# Side-chain changes in a nanobody against a DUF1934 protein

The target is a DUF1934 domain-containing protein from Bacillaceae.

Target sequence: MGRKGRVKVKGKQGIPVSIDFETLIKDPHGRDKISFQANGLYYKKDDVSYLLFDENHEDRKIKATMKIGKGEVTIIRNGGVMMRHQYRVNETTEGTFSNELGVFQTKAYTKKLQFLVSEGPLKGVLQLGYKLFVGDENAGSYNITVSIKEATI

Starting nanobody, numbered sequentially along the chain: EVQLVESGGGVVQPGGSLRLSCAASGFNFRVSMLYWYRQAAGIERELIAAIAIKTQANYVDSVKGRFTISRDNSENTMYLQMNSLRAEDTGLYYCARLDLNLFFDGASPGDPDSWGQGTLVTVSS

Computed backbone of the complex, before any changes:
């Protein structure tokens, strides 16, 4: 009787997933930990993995896409402000975010990027580690673990 | 608990100056985006200044060159220095913040998540 839900995306099906984020943040003045859970869709195209999910912040929804390729992760957000950040292993990448007053600059040096995924059932882990700078100020070291598993009924 | 408390508002003549303060507690001040908004009677709140971690700041055109946003991370306090004040600057001034750590990757869309109660600035003859 039960049926696994698959959502068609551009002629391909996305696999419903549960996504757990754990971020460890360290700077010279302290440590923080962020835990976040989302439900979303996973699909793979041309050796690139995509996670599509919503971030809920009070009364706002931000639609997020995480694109995971060889040695690179791209995060795209839509939720009043467009955002696109790239992380390439052993590279410093530049990014921006903006509000109605103007643009703020970011930089990230990515030290670690590893993605392991298996199917039947789908399970995956992304490890992404970088140093973040906002306006040339050190905002800390970020170590993000993204755990993906196929949603069960 | 996040707290933002504005002070320094008052009555001033055109051409005068005021310095607003925003005392902050209950969050990691040094990694937050900080903002000043103002609200004139009968109008929606307007974002007038924003400051990143240290010195990167942006302003609405109507206050550029007259207002300076700053922060003192050792005192967990943000400031707005307002010079050459005009009648149109009259309103309720709010500080606000966005915790850059609310997002799993430390990169944040631009809207604040927390607000103070406001401090009144009146510019009149």
């Amino acid at each position: 009787m039960g049926r696994k839900g698959r959502v068609k995306v551009k002629g391909k099906q996305g696999i419903p997933v549960s996504i757990d984020f754990e971020t460890l943040i360290k700077d010279p003045h302290g440590r923080d930990k962020i835990s976040f859970q989302a439900n979303g869709l996973y699909y793979k195209k041309d050796d690139v993995s995509y996670l599509l999910f919503d971030e809920n912040h009070e009364d706002r929804k931000i639609k997020a896409t995480m694109k995971i390729g060889k040695g690179e992760v791209t995060i795209i957000r839509n939720g009043g402000v467009m955002m696109r950040h790239q992380y390439r292993v052993n590279e410093t990448t530049e990014g921006t975010f903006s509000n109605e007053l103007g643009v703020f600059q970011t930089k990230a040096y990515t030290k670690k990027l590893q993605f392991l995924v298996s199917e039947g059932p789908l399970k995956g882990v992304l490890q992404l580690g970088y140093k973040l700078f906002v306006g040339d100020e050190n905002a800390g070291s970020y170590n993000i673990t993204v755990s993906i598993k196929e949603a069960t009924i | 608990e996040v707290q933002l408390v504005e002070s320094g508002g008052g009555v001033v003549q055109p051409g005068g100056s005021l310095r607003l303060s925003c005392a902050a507690s209950g969050f990691n001040f040094r990694v937050s985006m900080l903002y000043w908004y103002r609200q004139a009677a009968g109008i929606e709140r307007e974002l007038i200044a924003a400051i990143a971690i240290k010195t990167q700041a942006n302003y609405v055109d109507s206050v550029k060159g007259r207002f300076t946003i700053s922060r003192d991370n050792s005192e967990n306090t943000m400031y707005l220095q307002m010079n050459s004040l005009r009648a149109e600057d009259t309103g309720l001034y709010y500080c606000a913040r966005l915790d850059l750590n609310l997002f799993f990757d430390g990169a944040s869309p631009g809207d604040p998540d927390s607000w103070g109660q406001g401090t009144l600035v009146t510019v009149s003859s």

All structures and binding effects here are computed, and confirming them would take experiments.

Trial 1. What does Lys54Arg + Phe103His do to the starting nanobody, the first reference? Prediction: Binding weakens greatly. Originally, binder Lys54 in CDR2 forms a salt bridge with target Glu137, and Phe103 in CDR3 rests against target His57, Ile62 and Arg77. The variant cannot be placed reliably, so its contacts offer no explanation.

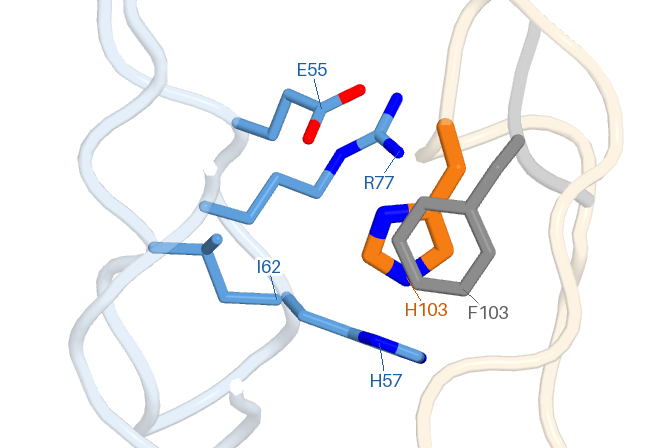
Phe103His, with the old side chain gray, the new one orange, and target Glu55, His57, Ile62 and Arg77 blue. Here and below, any dashes link polar atoms that lie close in one sampled model; only those that persist from model to model count as bonds in the text.

Trial 2. How does Phe103Met + Phe104Asn + Asp111Phe fare in CDR3? Prediction: It weakens binding. In the reference, binder Phe104 lies among hydrophobic target residues, including Phe21, Ile75 and Ile144. Polar asparagine may suit these poorly, but the variant's pose is uncertain and no change is isolated.

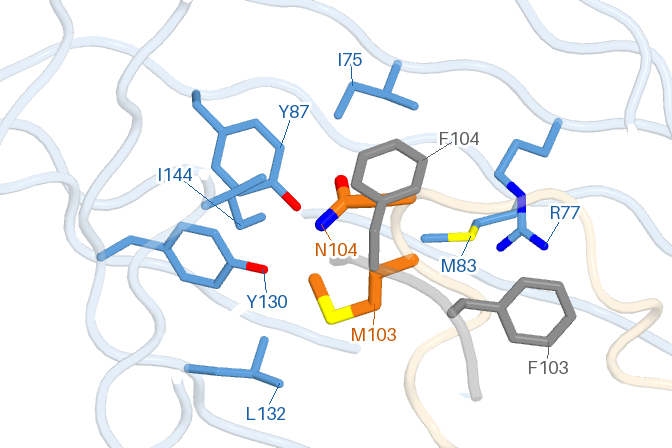
Phe103Met and Phe104Asn, with target Ile75, Arg77, Tyr130 and Ile144.

Trial 3. What follows from Asn101Gln + Pro109Asp, also in CDR3? Prediction: Binding strengthens, and this becomes the reference. Gln101 retains contact with target Ile25 and lies against target Tyr142, to which asparagine made a hydrogen bond. Where proline only grazed the target, Asp109 meets its His57 and Ile62 and forms a salt bridge with its Arg60. The pose also shifts, bringing binder Phe103 and Phe104 onto target Phe97, so the gain may have several sources.

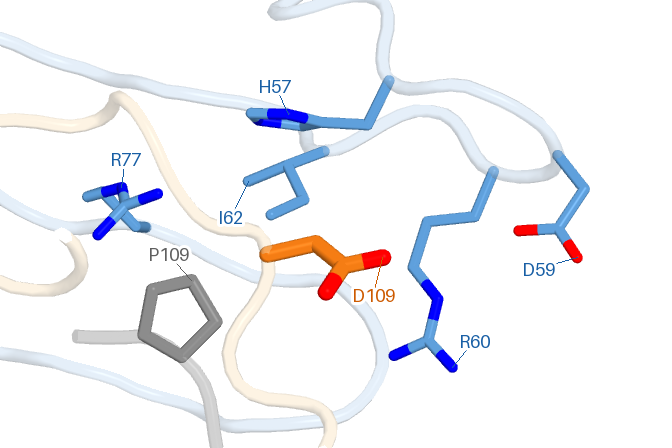
Pro109Asp near target His57, Arg60 and Ile62, with the old binder laid onto the new pose.

Trial 4. What does Phe103Val do alone? Prediction: Binding weakens. Valine preserves the backbone hydrogen bond to target Arg77 and contact with target Phe97, but loses the ring's packing against target Arg77, Val81 and Met83. Its shorter reach may be costly in this setting.

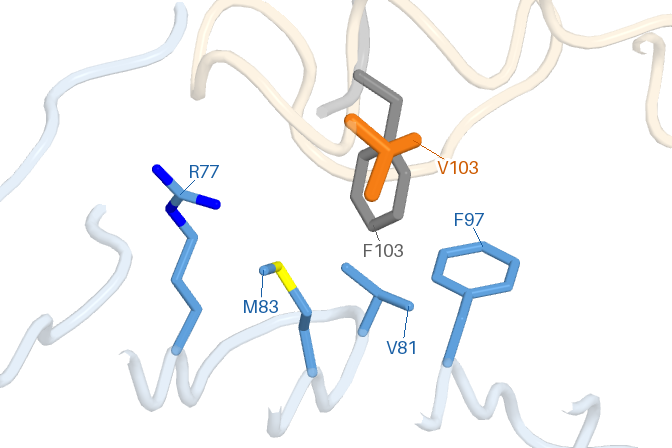
Phe103Val, with target Arg77, Val81, Met83 and Phe97.

Trial 5. What about Phe104Val + Ser108Gly in CDR3? Prediction: The pair weakens binding sharply. Binder Phe104 nestles among target Met83, His85, Phe97, Leu132 and Tyr142, whereas valine only skims this region. Gly108 lacks serine's backbone hydrogen bond to target Arg77, and the pose moves. An underfilled pocket and a looser loop could both contribute.

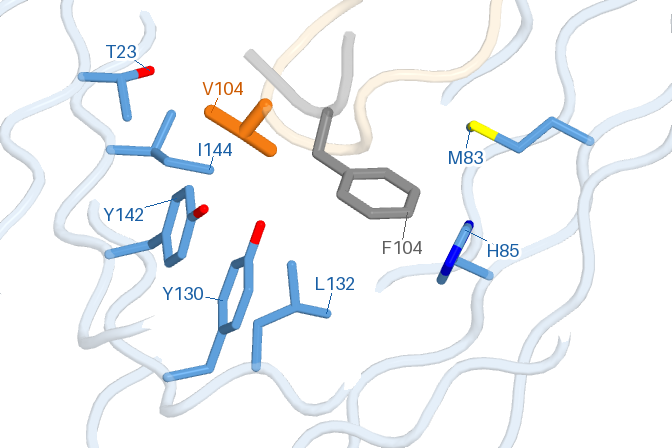
Phe104Val, with target Met83, His85, Leu132 and Tyr142.

Trial 6. How does Gly110Glu affect the design? Prediction: Binding weakens greatly. This CDR3 glycine hardly reaches target Val81, while glutamate presses against target Gly80 in a shifted pose. The loop may need glycine's small size or backbone freedom here.

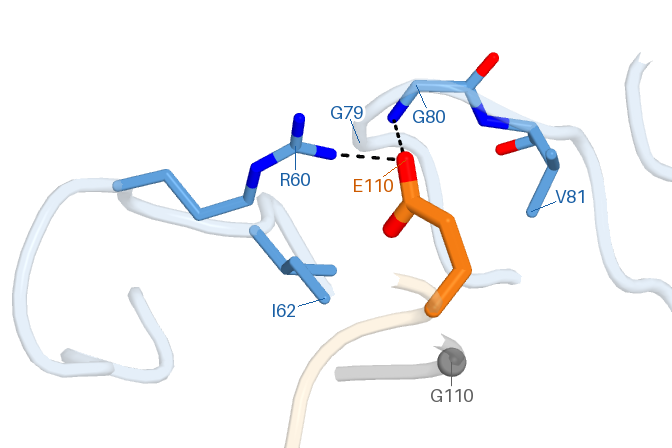
Gly110Glu, with target Arg60, Gly80 and Val81.

Trial 7. What happens with Asp105Ser in CDR3? Prediction: Binding strengthens greatly, giving a new reference. Aspartate touches target Thr23 and Ile34, while serine touches only the threonine. The likely benefit is removing a charge that had no salt-bridge partner beside a hydrophobic side chain, where shedding water is expensive.

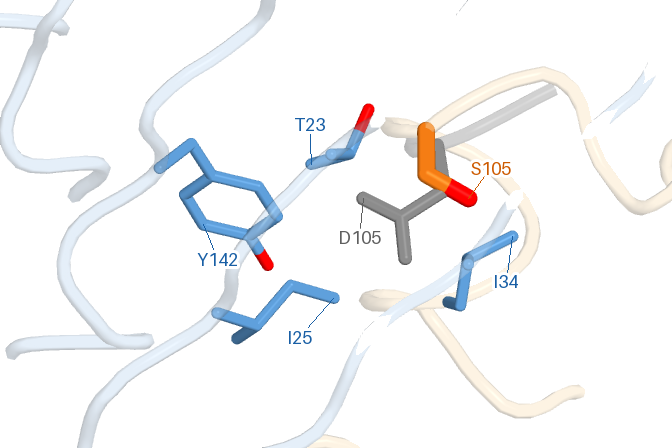
Asp105Ser, with target Thr23, Ile25, Ile34 and Tyr142.

Trial 8. What is the effect of Arg30Met + Tyr59Trp? Prediction: Together they weaken binding. In CDR1, Met30 gives up arginine's hydrogen bond to the backbone of target Asn138. In CDR2, either ring at position 59 just brushes target Leu101. The lost bond is a possible cause, though tryptophan may carry its own cost.

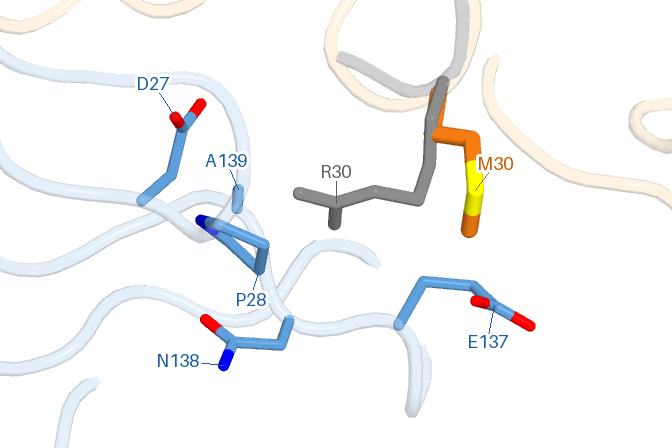
Arg30Met, with target Asp27, Glu137 and Asn138.

Trial 9. How does Arg30Gly + Ala57Asp + Phe104Pro compare? Prediction: It weakens binding severely. Proline only grazes the hydrophobic pocket that binder Phe104 filled, and Gly30 loses the bond to target Asn138. Asp57 in CDR2, like alanine, scarcely meets the target's own Phe104. Losing the pocket's ring plausibly matters, although all three changes could contribute.

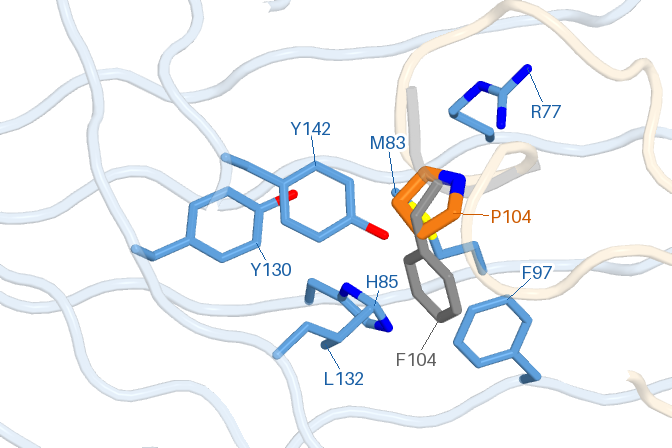
Phe104Pro, with target Met83, Phe97, Leu132 and Tyr142.

Trial 10. What comes of Arg30Asn + Ile53Trp + Asn58Leu? Prediction: Binding weakens. Asn30 finds no lasting partner, and Trp53 in CDR2 stays on target Val134 while trading target Gly135 for Glu137. Leu58, also in CDR2, covers target Leu101 through Phe104 but loses asparagine's hydrogen bond to the target Val103 backbone. Added packing may not repay the missing hydrogen bonds.

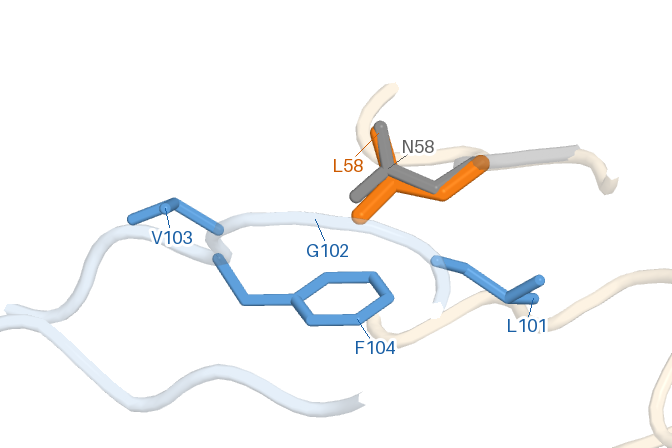
Asn58Leu, with target Leu101, Gly102, Val103 and Phe104.

Trial 11. And Ile53Phe + Asn58Gln + Ser105Thr? Prediction: Binding is about the same, and the reference stays. Gln58 remains an amide and keeps the bond to target Val103. Phe53 reaches target Glu137 and Ala139, and Thr105 adds target Ile25 and Tyr142. Losses elsewhere, including binder Phe104's contact with target Met83, may offset these gains.

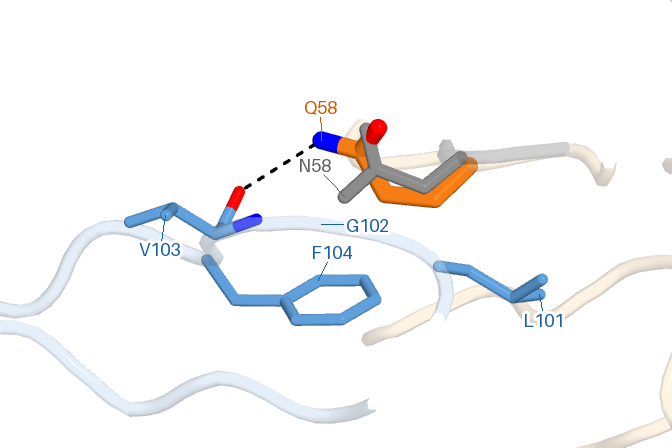
Asn58Gln, with target Leu101, Gly102, Val103 and Phe104.

Trial 12. What does Ile53Gly + Gln101Ser + Phe103Ile do? Prediction: It leaves binding essentially unchanged and is not kept. Gly53 nearly loses touch with target Val134. Ser101 still lies against target Ile25 and Tyr142, exchanging hydrogen bonds to target Asp27 and Ala139 for one from its backbone to that tyrosine. Ile103 sheds the same packing that valine did, so the contacts do not explain this tolerance.

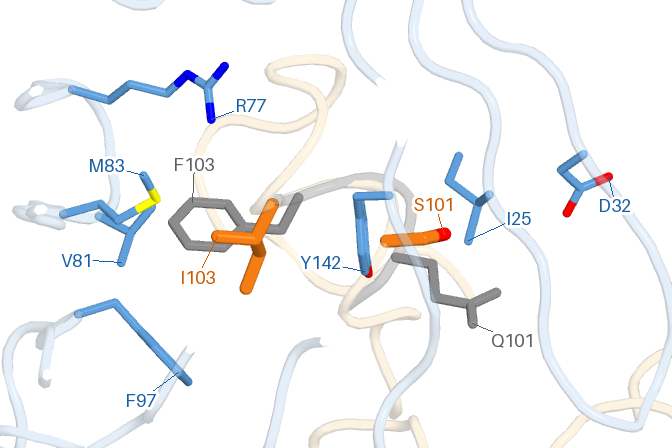
Gln101Ser and Phe103Ile, with target Ile25, Arg77, Phe97 and Tyr142.

Trial 13. How does Met33Leu + Asp109Ser + Asp111Glu fare? Prediction: It strengthens binding and becomes the reference. Leu33 in CDR1 keeps methionine's contacts with target Phe97 and Phe104. Ser109 adds a hydrogen bond to target Asp59 and contact with target Arg60. Glu111 retains the salt bridge to that arginine and lies against both residues, despite sharing the aspartate's charge. One fewer acid near target Asp59 may help, but no change is tested alone.

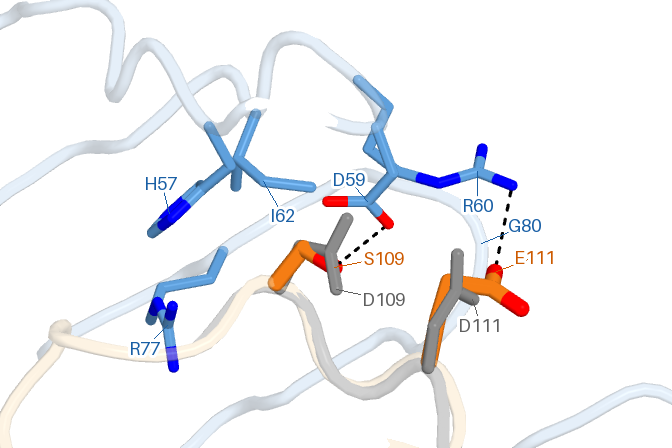
Asp109Ser and Asp111Glu, with target His57, Asp59, Arg60 and Ile62.

Trial 14. What about Gln56Ile in CDR2? Prediction: Binding weakens. Glutamine lies against target Gln105 and hydrogen-bonds to its backbone, whereas isoleucine leans on target Phe104. The hydrophobic contact appears not to make up for the polar one.

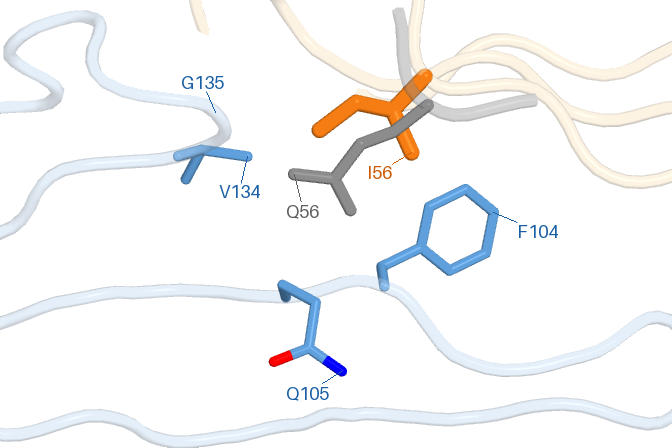
Gln56Ile, with target Phe104, Gln105 and Val134.

Trial 15. What follows from Ser105Ala? Prediction: Binding holds roughly steady, so serine stays. Alanine touches target Thr23, Ile25 and Tyr142, and its backbone hydrogen-bonds to the threonine, while other CDR3 contacts come and go. Serine's hydroxyl seems dispensable, consistent with charge removal explaining trial 7.

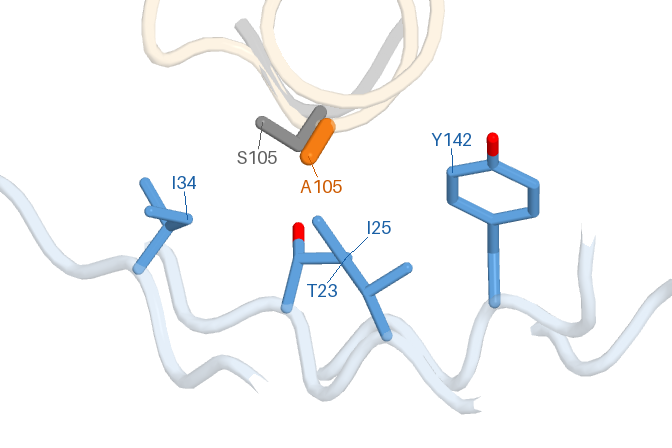
Ser105Ala, with target Thr23, Ile25, Ile34 and Tyr142.

Trial 16. What happens with Asn58His + Ser109Thr + Glu111Pro? Prediction: The combination weakens binding. His58 preserves the bond to target Val103, but Thr109 loses the hydrogen bond to target Asp59 and Pro111 cannot form the salt bridge with target Arg60. Those polar losses are a plausible cause.

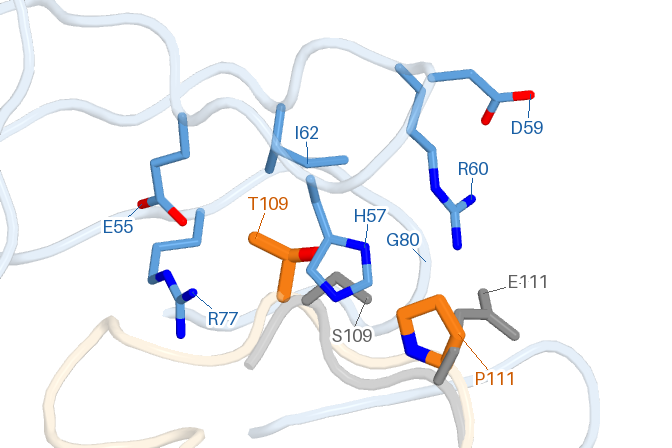
Ser109Thr and Glu111Pro, with target His57, Asp59, Arg60 and Ile62.

The best design overall comes from trial 13. It carries Met33Leu + Asn101Gln + Asp105Ser + Pro109Ser + Asp111Glu, a set predicted to strengthen binding greatly over the start.

Final sequence: EVQLVESGGGVVQPGGSLRLSCAASGFNFRVSLLYWYRQAAGIERELIAAIAIKTQANYVDSVKGRFTISRDNSENTMYLQMNSLRAEDTGLYYCARLDLQLFFSGASSGEPDSWGQGTLVTVSS

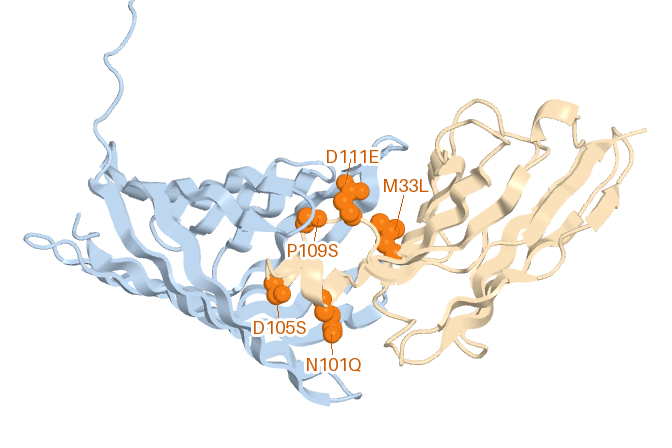
The final complex, with the target pale blue, the binder pale orange and side chains that differ from the start as orange spheres.

For this target, the predictions favor a CDR3 with a hydrophobic center. Binder Phe104 fills the pocket lined by target Met83, Phe97, Leu132 and Tyr142, and every variant replacing it fares worse, though each carries other changes. At binder position 103, phenylalanine beats valine, while isoleucine is tolerated in one combination. Binder position 105 does best small and uncharged, and 110 as glycine.

Around that center, the predictions favor polar partners: binder Gln101 for target Asp27, Ser109 for target Asp59 and Glu111 for target Arg60, each supported only in combination. They also favor side chains at binder positions 56 and 58 that hydrogen-bond to the target backbone, a hydrophobic residue at 33 against target Phe97 and Phe104, and tentatively arginine at 30. They argue against giving the binder aspartate at 105, glutamate at 110, a small residue at 104, or hydrophobic groups in place of those CDR2 hydrogen bonds.